Biochemist: The target is a type VII secretion system EssD-like domain-containing protein from Micromonospora, possibly just one domain of it: MVRGRGRRGSGRRATPGGAPNARGPIGAAGRVIPAPRTRARIDFNAGQPGAWNRTVNRRKLQPNTTYVERTTGYTYKTDSKGRVTHFSGRLQAVDGHRNAYQQRVAGRPFRKSTDQGGHLFAHIFRGPGERINLVAMDSNLNLSAWKRMENRWARALDPDHPTPGAGSQTVRVEGRVHYDPNSASTRPTAFTITEQIDNGPKRTHRFRNP

The starting antibody Fv, numbered sequentially along each chain, is: VH: EVKLHQSGAELVNPGASVKISCKAPGYTLISKFIEWVKQRPGHGLEWIGEILVGNGFTNYNEKFKDKATFTADTSSNTAYMQLSSLTSDDSAVYYCAKNPPRYWGQGTTVTVSS VL: DIELTQSPSSMYASLGERVTITCKASQDIKSGLNWFQQKPGKSPKTLIYHASKLDDGVPSRFSGSGSGQDYSLIISSLEFEDMGIYYCLQGYQLPYTFGGGTKLELK

The predicted pose of the binder on its target:
């Protein structure tokens, strides 16, 4: 039995303690080393202006934790200092056809980049507005190379767009956020972005964040 | 069906500016490119450029880089094109279209008095 | 820039006739080509996208074919409402470019 908490369940282990937890050499306590624990996991729903989700609208998050946004599946992993170091997901686009209510609210969770940050998942891909999805990003990077990458993804996700290899339907992104190992700063030094469009080759982009 | 609605016709003096709007009731444009196209009698059709509505990223045809400026307002689901320093050569019908031009607006006639 | 050359620039055809309009690109455009019709005083109406896909609500007498640099729009049996100007457009590479048009008139 494996759990998100400690080595104990209701007093038993696989095959209750399996083969009676094997004993090591003479003098060993006979205690089985538990399997490595899974990372803590927090599932959340992204908020909107005026009602941000406080659990994820903070610069320092729970350390060593996997956060998953329920609607998109966008996944964030934190380091021992509570900083986002990894993010991944299959990019989502906003549905083009909506009723009047959905059209009125569709723009609310989408906001422009701030002076404080660039979005890890852009709002055009339903990226959350909370700080978990924001990093301090150099303005030249944010307005040029990073945005050009996002625009290529937006074209790929739009079935009406004629791109090379027409019919692109999926974009999967895995990102790493790099920090100075000698600092507690939450300002990244670099980003590594791996993309895969449909079943094509994985492409890796590396960005410095001066 | 996507229906793009443009602002009405403009009669303007040389040297002025005009701003044309493009929206799609019932269809969100936030993750979509809007294309702008110029049509003059006898000159065919010209692509002016495009904007990705949700993030404001633009691509301009070099011929129009100093003439046209694209903006968008995600809260109102509207794309805009401003034409500046108008001359008689700017008298035309201007279309917005969903990328690549597949769904067309009704057109906006701009007439620059000579 | 990718140049699109339409042929013919104008033509006369009879009702019921098969009409073929061609569009040649200066380079391979990977089927990133649309066809649209424009009637006098009206906005363009897309007929074909991605070289061969019929847009919603377009009569089945319209079809598109081709690949690489060479594309065709075909009207299998001309009807009176098909009069107007036909254009091709490549959406493969920026800047997007248009053919010069083909004016289709009743003989």
């Amino acid at each position: 039995m494996v759990r998100g908490r400690g080595r104990r369940g209701s007093g038993r282990r696989a095959t209750p303690g399996g083969a009676p937890n094997a004993r090591g050499p003479i003098g060993a306590a006979g205690r089985v080393i538990p399997a490595p624990r899974t990372r803590a996991r927090i599932d959340f729903n992204a908020g909107q202006p005026g009602a941000w989700n406080r659990t994820v609208n903070r610069r320092k998050l729970q350390p060593n934790t996997t956060y998953v946004e329920r609607t998109t599946g966008y996944t964030y992993k934190t380091d021992s200092k509570g900083r986002v170091t990894h993010f991944s997901g299959r990019l989502q686009a906003v549905d083009g056809h909506r009723n009047a209510y959905q059209q009125r609210v569709a723009g609310r969770p989408f906001r422009k980049s701030t002076d404080q940050g660039g979005h890890l998942f852009a709002h055009i891909f339903r990226g959350p507005g909370e700080r978990i999805n924001l990093v301090a990003m150099d303005s030249n990077l944010n307005l040029s190379a990073w945005k050009r990458m996002e625009n290529r993804w937006a074209r790929a996700l739009d079935p009406d767009h004629p791109t090379p290899g027409a019919g692109s339907q999926t974009v999967r992104v895995e990102g790493r956020v790099h920090y100075d190992p000698n600092s507690a700063s939450t300002r990244p030094t670099a980003f590594t972005i791996t993309e895969q469009i449909d079943n094509g080759p994985k492409r890796t982009h590396r960005f410095r964040n001066p | 069906e996507v229906k793009l609605h443009q602002s009405g016709a403009e009669l303007v003096n040389p040297g002025a500016s005009v701003k044309i709007s493009c929206k799609a009731p019932g269809y969100t444009l936030i993750s979509k490119f809007i294309e702008w196209v110029k049509q003059r009698p006898g000159h065919g059709l010209e692509w002016i450029g495009e904007i990705l509505v949700g993030n404001g990223f633009t691509n301009y045809n070099e011929k129009f880089k100093d003439k046209a400026t694209f903006t968008a307002d995600t809260s109102s689901n509207t794309a805009y094109m401003q034409l500046s320093s108008l001359t008689s050569d700017d008298s035309a019908v201007y279309y917005c279209a969903k990328n690549p031009p597949r769904y067309w607006g009704q057109g906006t006639t701009v007439t620059v008095s000579s | 820039d990718i140049e699109l050359t339409q042929s013919p620039s104008s033509m006369y055809a009879s009702l019921g006739e098969r009409v073929t309009i061609t569009c040649k690109a200066s380079q391979d455009i990977k089927s990133g080509l649309n066809w649209f019709q424009q009637k006098p005083g009206k906005s363009p109406k897309t007929l074909i996208y991605h070289a061969s896909k019929l847009d919603d609500g377009v009569p089945s007498r319209f079809s598109g074919s081709g690949s690489g640099q060479d594309y065709s729009l075909i009207i299998s049996s001309l009807e009176f409402e098909d009069m107007g100007i036909y254009y091709c457009l490549q959406g493969y590479q920026l800047p997007y470019t248009f053919g010069g048009g083909t004016k289709l008139e009743l003989k």

Structural biologist: The structures are computed, and each effect on binding is a judgment of a predicted interface, not a measurement.

Biochemist: What does heavy Ser31Val do?

Structural biologist: It scores far below the starting design. In CDR-H1, the serine grazes the target's Ala93, Val94 and Ile124, but with valine no reliable complex is predicted. A branched side chain may fit poorly there, or the hydroxyl may be missed.

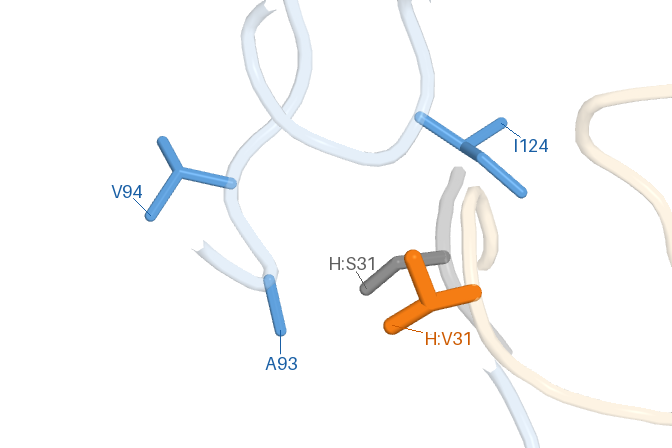
Heavy Ser31Val near target Ala93, Val94 and Ile124, with the old side chain gray, the new one orange and target residues blue. Only one of the repeated predictions is pictured each time, with dashes for its possible hydrogen bonds; the text follows the consensus of the predictions, so the two can differ.

Biochemist: And light Gly91Ala?

Structural biologist: Computed binding goes up, making this the current lead. Either residue at this CDR-L3 position only brushes target Pro162. Elsewhere, heavy Ile30 gains packing against target His123, and heavy Pro100 against target Asp160. Alanine restricts the backbone more than glycine, so the benefit may be indirect.

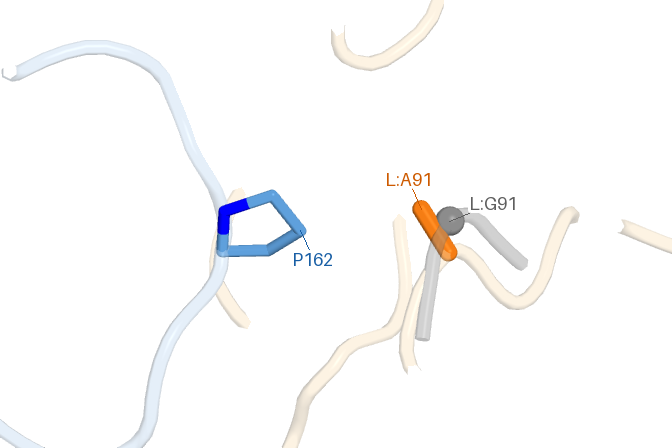
Light Gly91Ala beside target Pro162.

Biochemist: What about light Gly32Trp?

Structural biologist: It ranks far lower than the current lead. The glycine, in CDR-L1, lies just within reach of target Pro162, and the variant has no dependable placement on the target. This design may not accommodate the added bulk, though there are no new contacts to check that against.

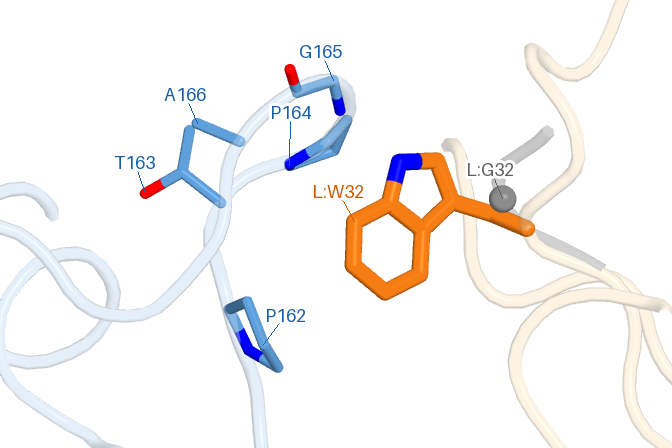
Light Gly32Trp with the target stretch from Pro162 to Ala166.

Biochemist: How does heavy Thr28Asn + Phe57Tyr + Asn99Ser fare?

Structural biologist: It comes out ahead in the prediction, and all three mutations carry forward. Asn28 keeps threonine's packing and backbone hydrogen bond with target Gly96. In CDR-H2, Tyr57 lies against the target's helical Lys147, Arg148 and Asn151, as phenylalanine does. In CDR-H3, Ser99 adds a glancing contact with target Arg155. Heavy Arg102 gains packing on target Asp160, while light His50 loses hold of target His161. No single mutation can take the credit.

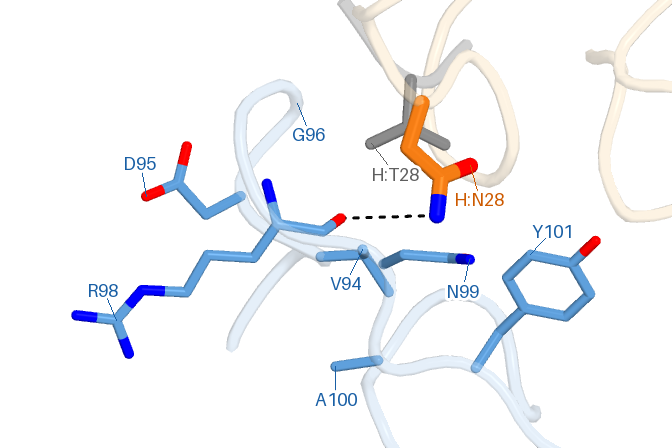
Heavy Thr28Asn beside target Val94, Asp95 and Gly96.

Biochemist: What happens with heavy Tyr27Asp + Leu52Val?

Structural biologist: Computed binding goes down sharply. In the current lead, Tyr27 rests on target Gly96 and His97, and Leu52 on target Asn151 and Ala154. The variant yields no trustworthy complex. Both mutations shorten a packing side chain and one adds charge, so either could be responsible.

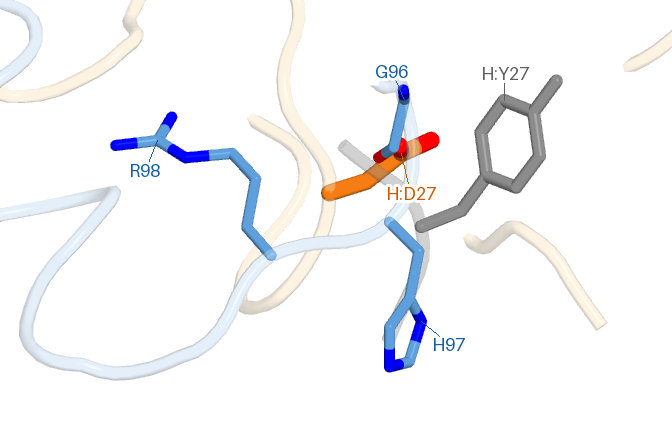
Heavy Tyr27Asp near target Gly96, His97 and Arg98.

Biochemist: And heavy Phe33Asn?

Structural biologist: It scores above the current lead and replaces it. The CDR-H1 phenylalanine packs against target Asn151 and Arg155, whereas asparagine hydrogen-bonds to Asn151. Heavy Asn55 gives up its own bond to Asn151 and gains bonds to target Glu150 and the Lys147 backbone, while heavy Leu52 reaches target Ile124. A small amide seems to suit this polar helix face better than a ring.

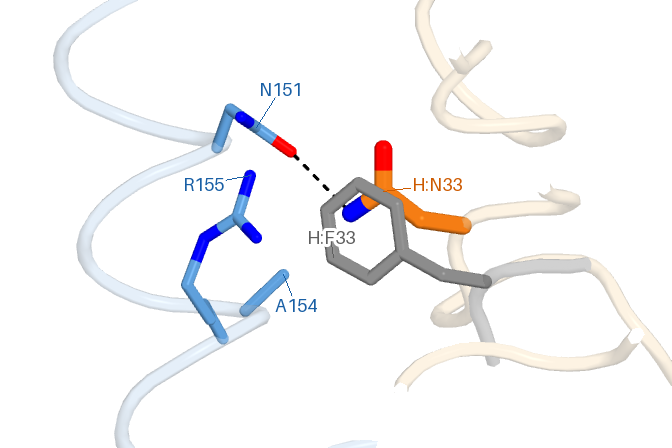
Heavy Phe33Asn with target Asn151, Ala154 and Arg155.

Biochemist: Where does light Ala91Gly + Tyr92Arg land?

Structural biologist: It ranks about level, so the current lead stays. Both CDR-L3 positions lose their faint contact with target Pro162. Heavy Pro100 now packs on that proline, while heavy Ser99 loses a hydrogen bond to target His161. These shifts may offset each other.

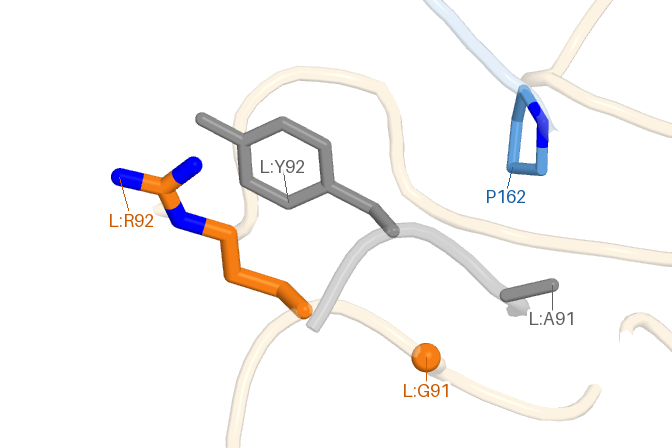
Light Ala91Gly + Tyr92Arg near target Pro162.

Biochemist: What about light Ser31Gly?

Structural biologist: Computed binding is essentially unchanged, and the serine stays. It only skims target Pro162 from CDR-L1, and glycine makes no lasting contact, so there is probably little to lose.

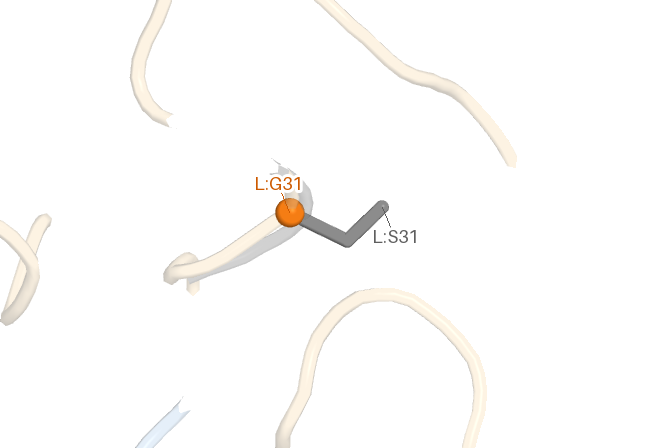
Light Ser31Gly, with no target residue close enough to be drawn.

Biochemist: And heavy Asn28Ser?

Structural biologist: It scores about the same as the current lead and is not kept. Serine preserves the packing and backbone bond with target Gly96 and adds contact with target Gln103, while heavy Leu52 slips off target Ile124. A bond between backbones needs no particular side chain, which may explain the tolerance.

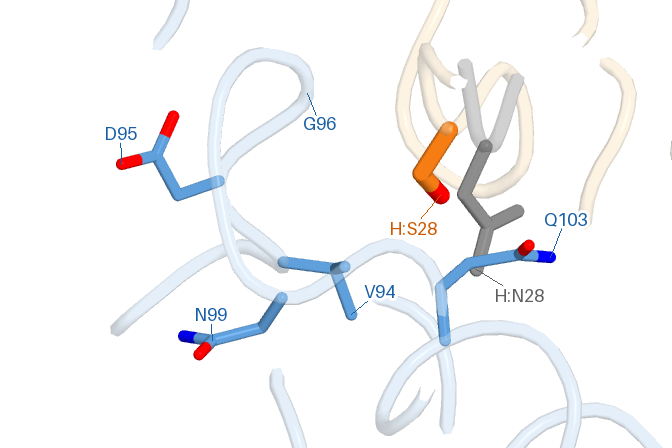
Heavy Asn28Ser with target Val94, Gly96 and Gln103.

Biochemist: What does heavy Gly26Tyr do?

Structural biologist: It is computed to be roughly neutral, so glycine remains. Glycine grazes target Gly96, and tyrosine adds only a graze of target Ala100, while heavy Leu52 again leaves target Ile124. The ring apparently finds little to pack against at this edge of CDR-H1.

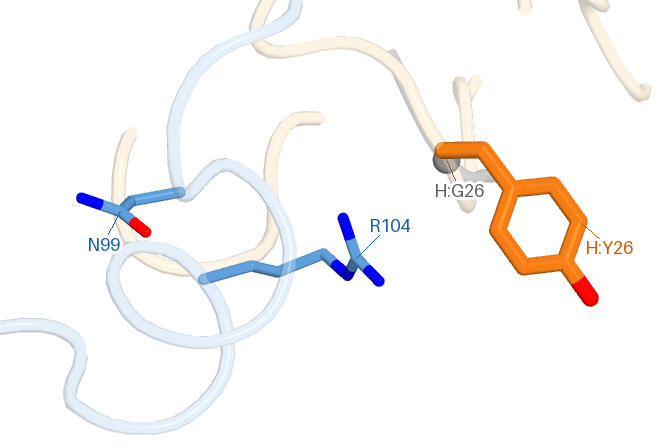
Heavy Gly26Tyr near target Asn99 and Arg104.

Biochemist: How about light Ile29Val + Gly32Trp?

Structural biologist: The pair is computed to be favorable and becomes the current lead. Position 29 has no stable target contact either way, but Trp32 now packs against target Pro162, a natural partner for an aromatic ring. Light Tyr49 gains target Thr163 and Pro164, and heavy Arg102 also reaches Pro164. In exchange, light His50 leaves Pro162, and heavy Ser99 and Pro100 lose interactions with target His161.

The same tryptophan scores far lower in the earlier variant. Valine may give CDR-L1 room to adjust, but the heavy chain has changed too, so the cause is unresolved.

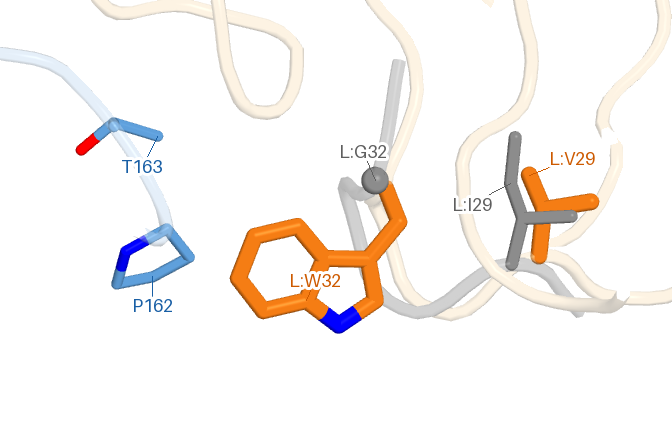
Light Ile29Val + Gly32Trp with target Pro162 and Thr163, the old binder laid onto the new pose.

Biochemist: What comes of heavy Ser31Glu + Asn55Ile?

Structural biologist: It comes out far behind in the prediction. Ser31 sits lightly against a nonpolar target patch of Ala93, Val94, Ile124 and Ala154, while Asn55 hydrogen-bonds to target Lys147 and Glu150. The variant finds no convincing binding position. Glutamate brings bulk and charge to that patch, and isoleucine cannot make side-chain hydrogen bonds, so both are suspects.

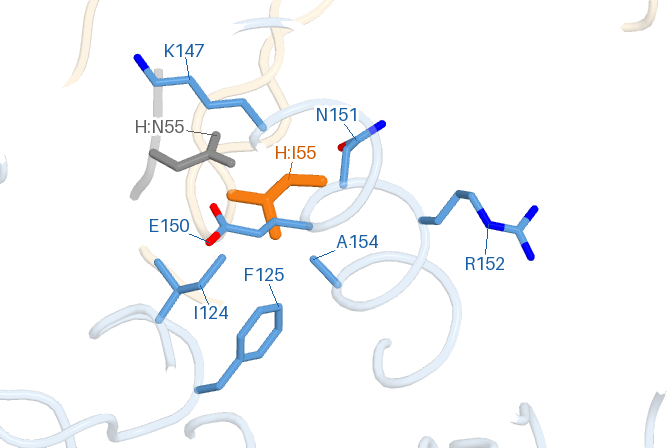
Heavy Asn55Ile near target Lys147, Glu150 and Asn151, the variant laid onto the earlier design's pose.

Biochemist: And heavy Asn55Phe + Tyr57Arg + Tyr103Glu?

Structural biologist: It scores far below the current lead. The binder docks differently: Phe55 abandons target Lys147 and Glu150 for Ala93, Ile124, Ala154 and Asp158. Arg57 loses tyrosine's packing on target Arg148 but forms a salt bridge with Glu150 and a hydrogen bond with Asn151. Glu103 loses tyrosine's light contacts with target His97 and Asp160. The new interactions apparently cannot replace the original arrangement.

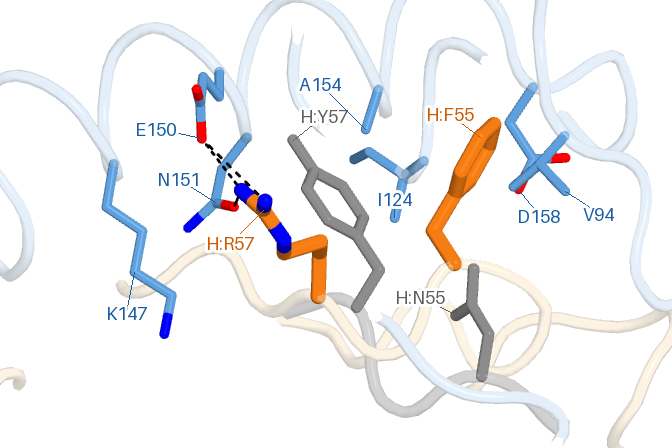
Heavy Asn55Phe + Tyr57Arg with target Ile124, Lys147, Glu150 and Asn151, the old binder laid onto the new pose.

Biochemist: What about heavy Tyr103Val + light Tyr49Asn?

Structural biologist: It ranks lower. Light Tyr49, a framework residue, covers target Thr163 and Pro164, and heavy Tyr103 brushes target His97 and Asp160. Neither replacement keeps a steady contact. Heavy Lys98 also loses its salt bridge to target Asp158, and heavy Arg102 its packing on Pro164. New contacts from heavy Pro100 to target His161 and light Tyr96 to target Arg155 seem insufficient compensation.

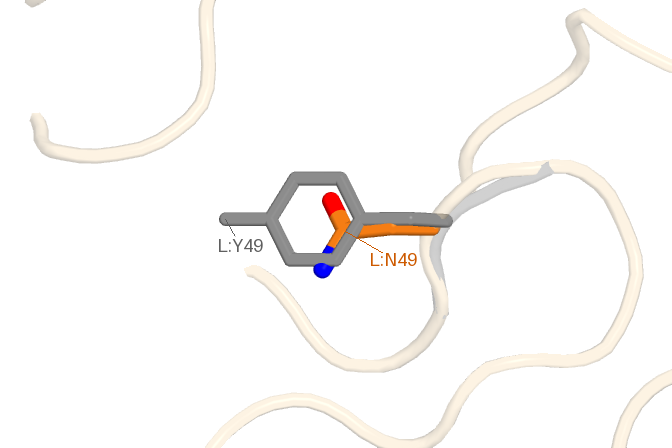
Light Tyr49Asn, the old binder laid onto the new pose, with no target residue close enough to be drawn.

Biochemist: How does heavy Ile30Arg + Tyr57Lys + Pro100Ala do?

Structural biologist: Computed binding goes down steeply. Ile30 packs against target Val94 and His123, Tyr57 lies along the helix, and Pro100 skims the loop around target Pro162. No credible complex emerges for the variant. It adds positive charge to an already basic surface and may loosen CDR-H3, but these effects cannot be separated.

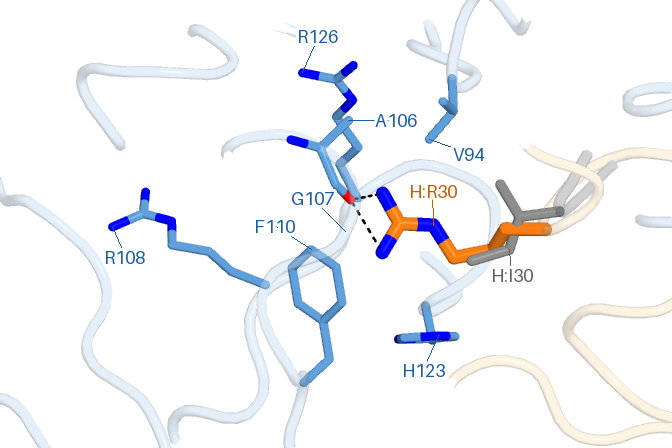
Heavy Ile30Arg near target Val94, Phe110, His123 and Arg126.

Biochemist: And heavy Ser31Ile + Leu52Lys + Tyr57Arg?

Structural biologist: It is computed to be strongly unfavorable. Ser31's light contacts and the helix packing of Leu52 and Tyr57 give way to an uncertain placement. Position 31 is enlarged again, and the new positive charges could be repelled by target Lys147 and Arg148. Any of the three might contribute.

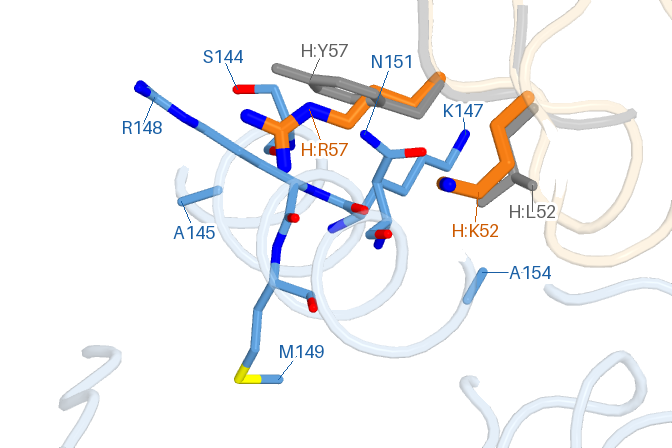
Heavy Leu52Lys + Tyr57Arg near target Lys147, Arg148 and Asn151, the variant laid onto the earlier design's pose.

Biochemist: Which design is best overall?

Structural biologist: The one carrying heavy Thr28Asn + Phe33Asn + Phe57Tyr + Asn99Ser and light Ile29Val + Gly32Trp + Gly91Ala. It ranks far higher than the start, with a confidently predicted interface: VH: EVKLHQSGAELVNPGASVKISCKAPGYNLISKNIEWVKQRPGHGLEWIGEILVGNGYTNYNEKFKDKATFTADTSSNTAYMQLSSLTSDDSAVYYCAKSPPRYWGQGTTVTVSS VL: DIELTQSPSSMYASLGERVTITCKASQDVKSWLNWFQQKPGKSPKTLIYHASKLDDGVPSRFSGSGSGQDYSLIISSLEFEDMGIYYCLQAYQLPYTFGGGTKLELK

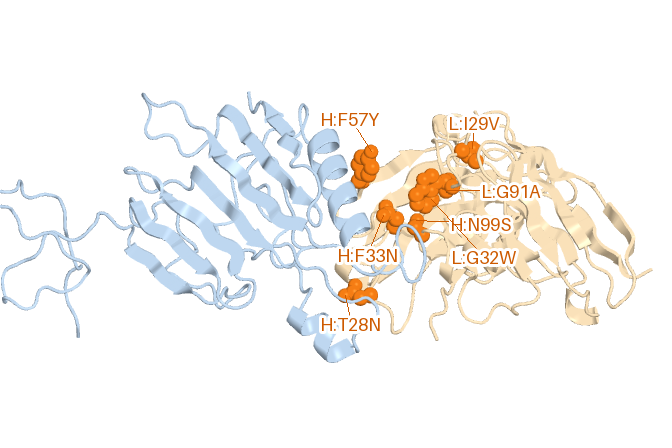
The final complex, target pale blue and binder pale orange, with side chains that differ from the start as orange spheres.

Biochemist: So what does this target want from a binder?

Structural biologist: Along the target helix from Lys147 to Arg155, the predictions favor small amides at heavy 33 and 55 for hydrogen bonding, with leucine at heavy 52 and an aromatic ring at heavy 57 for packing. The best design also pairs charges: heavy Glu50 with target Arg155, heavy Lys32 and Lys98 with target Asp158, and heavy Lys98 and Arg102 with target Asp160. These pairings are not tested by mutation.

On the target loops, the favored arrangement puts heavy Tyr27 against Gly96 and His97, heavy Ile30 against Val94 and His123, and the backbones of heavy 28 and 54 in hydrogen bonds with Gly96 and His123, respectively. Light Trp32 and Tyr49 cover target Pro162 to Pro164, though the tryptophan's benefit depends on the surrounding sequence. Heavy 26 and 28 and light 31 tolerate the changes tried.

The predictions argue against enlarging heavy Ser31. They also disfavor charge at heavy 27, 30, 52 or 57, hydrophobic replacements for heavy Asn55, and losing the tyrosines at heavy 103 and light 49, although those warnings all rest on combined mutations.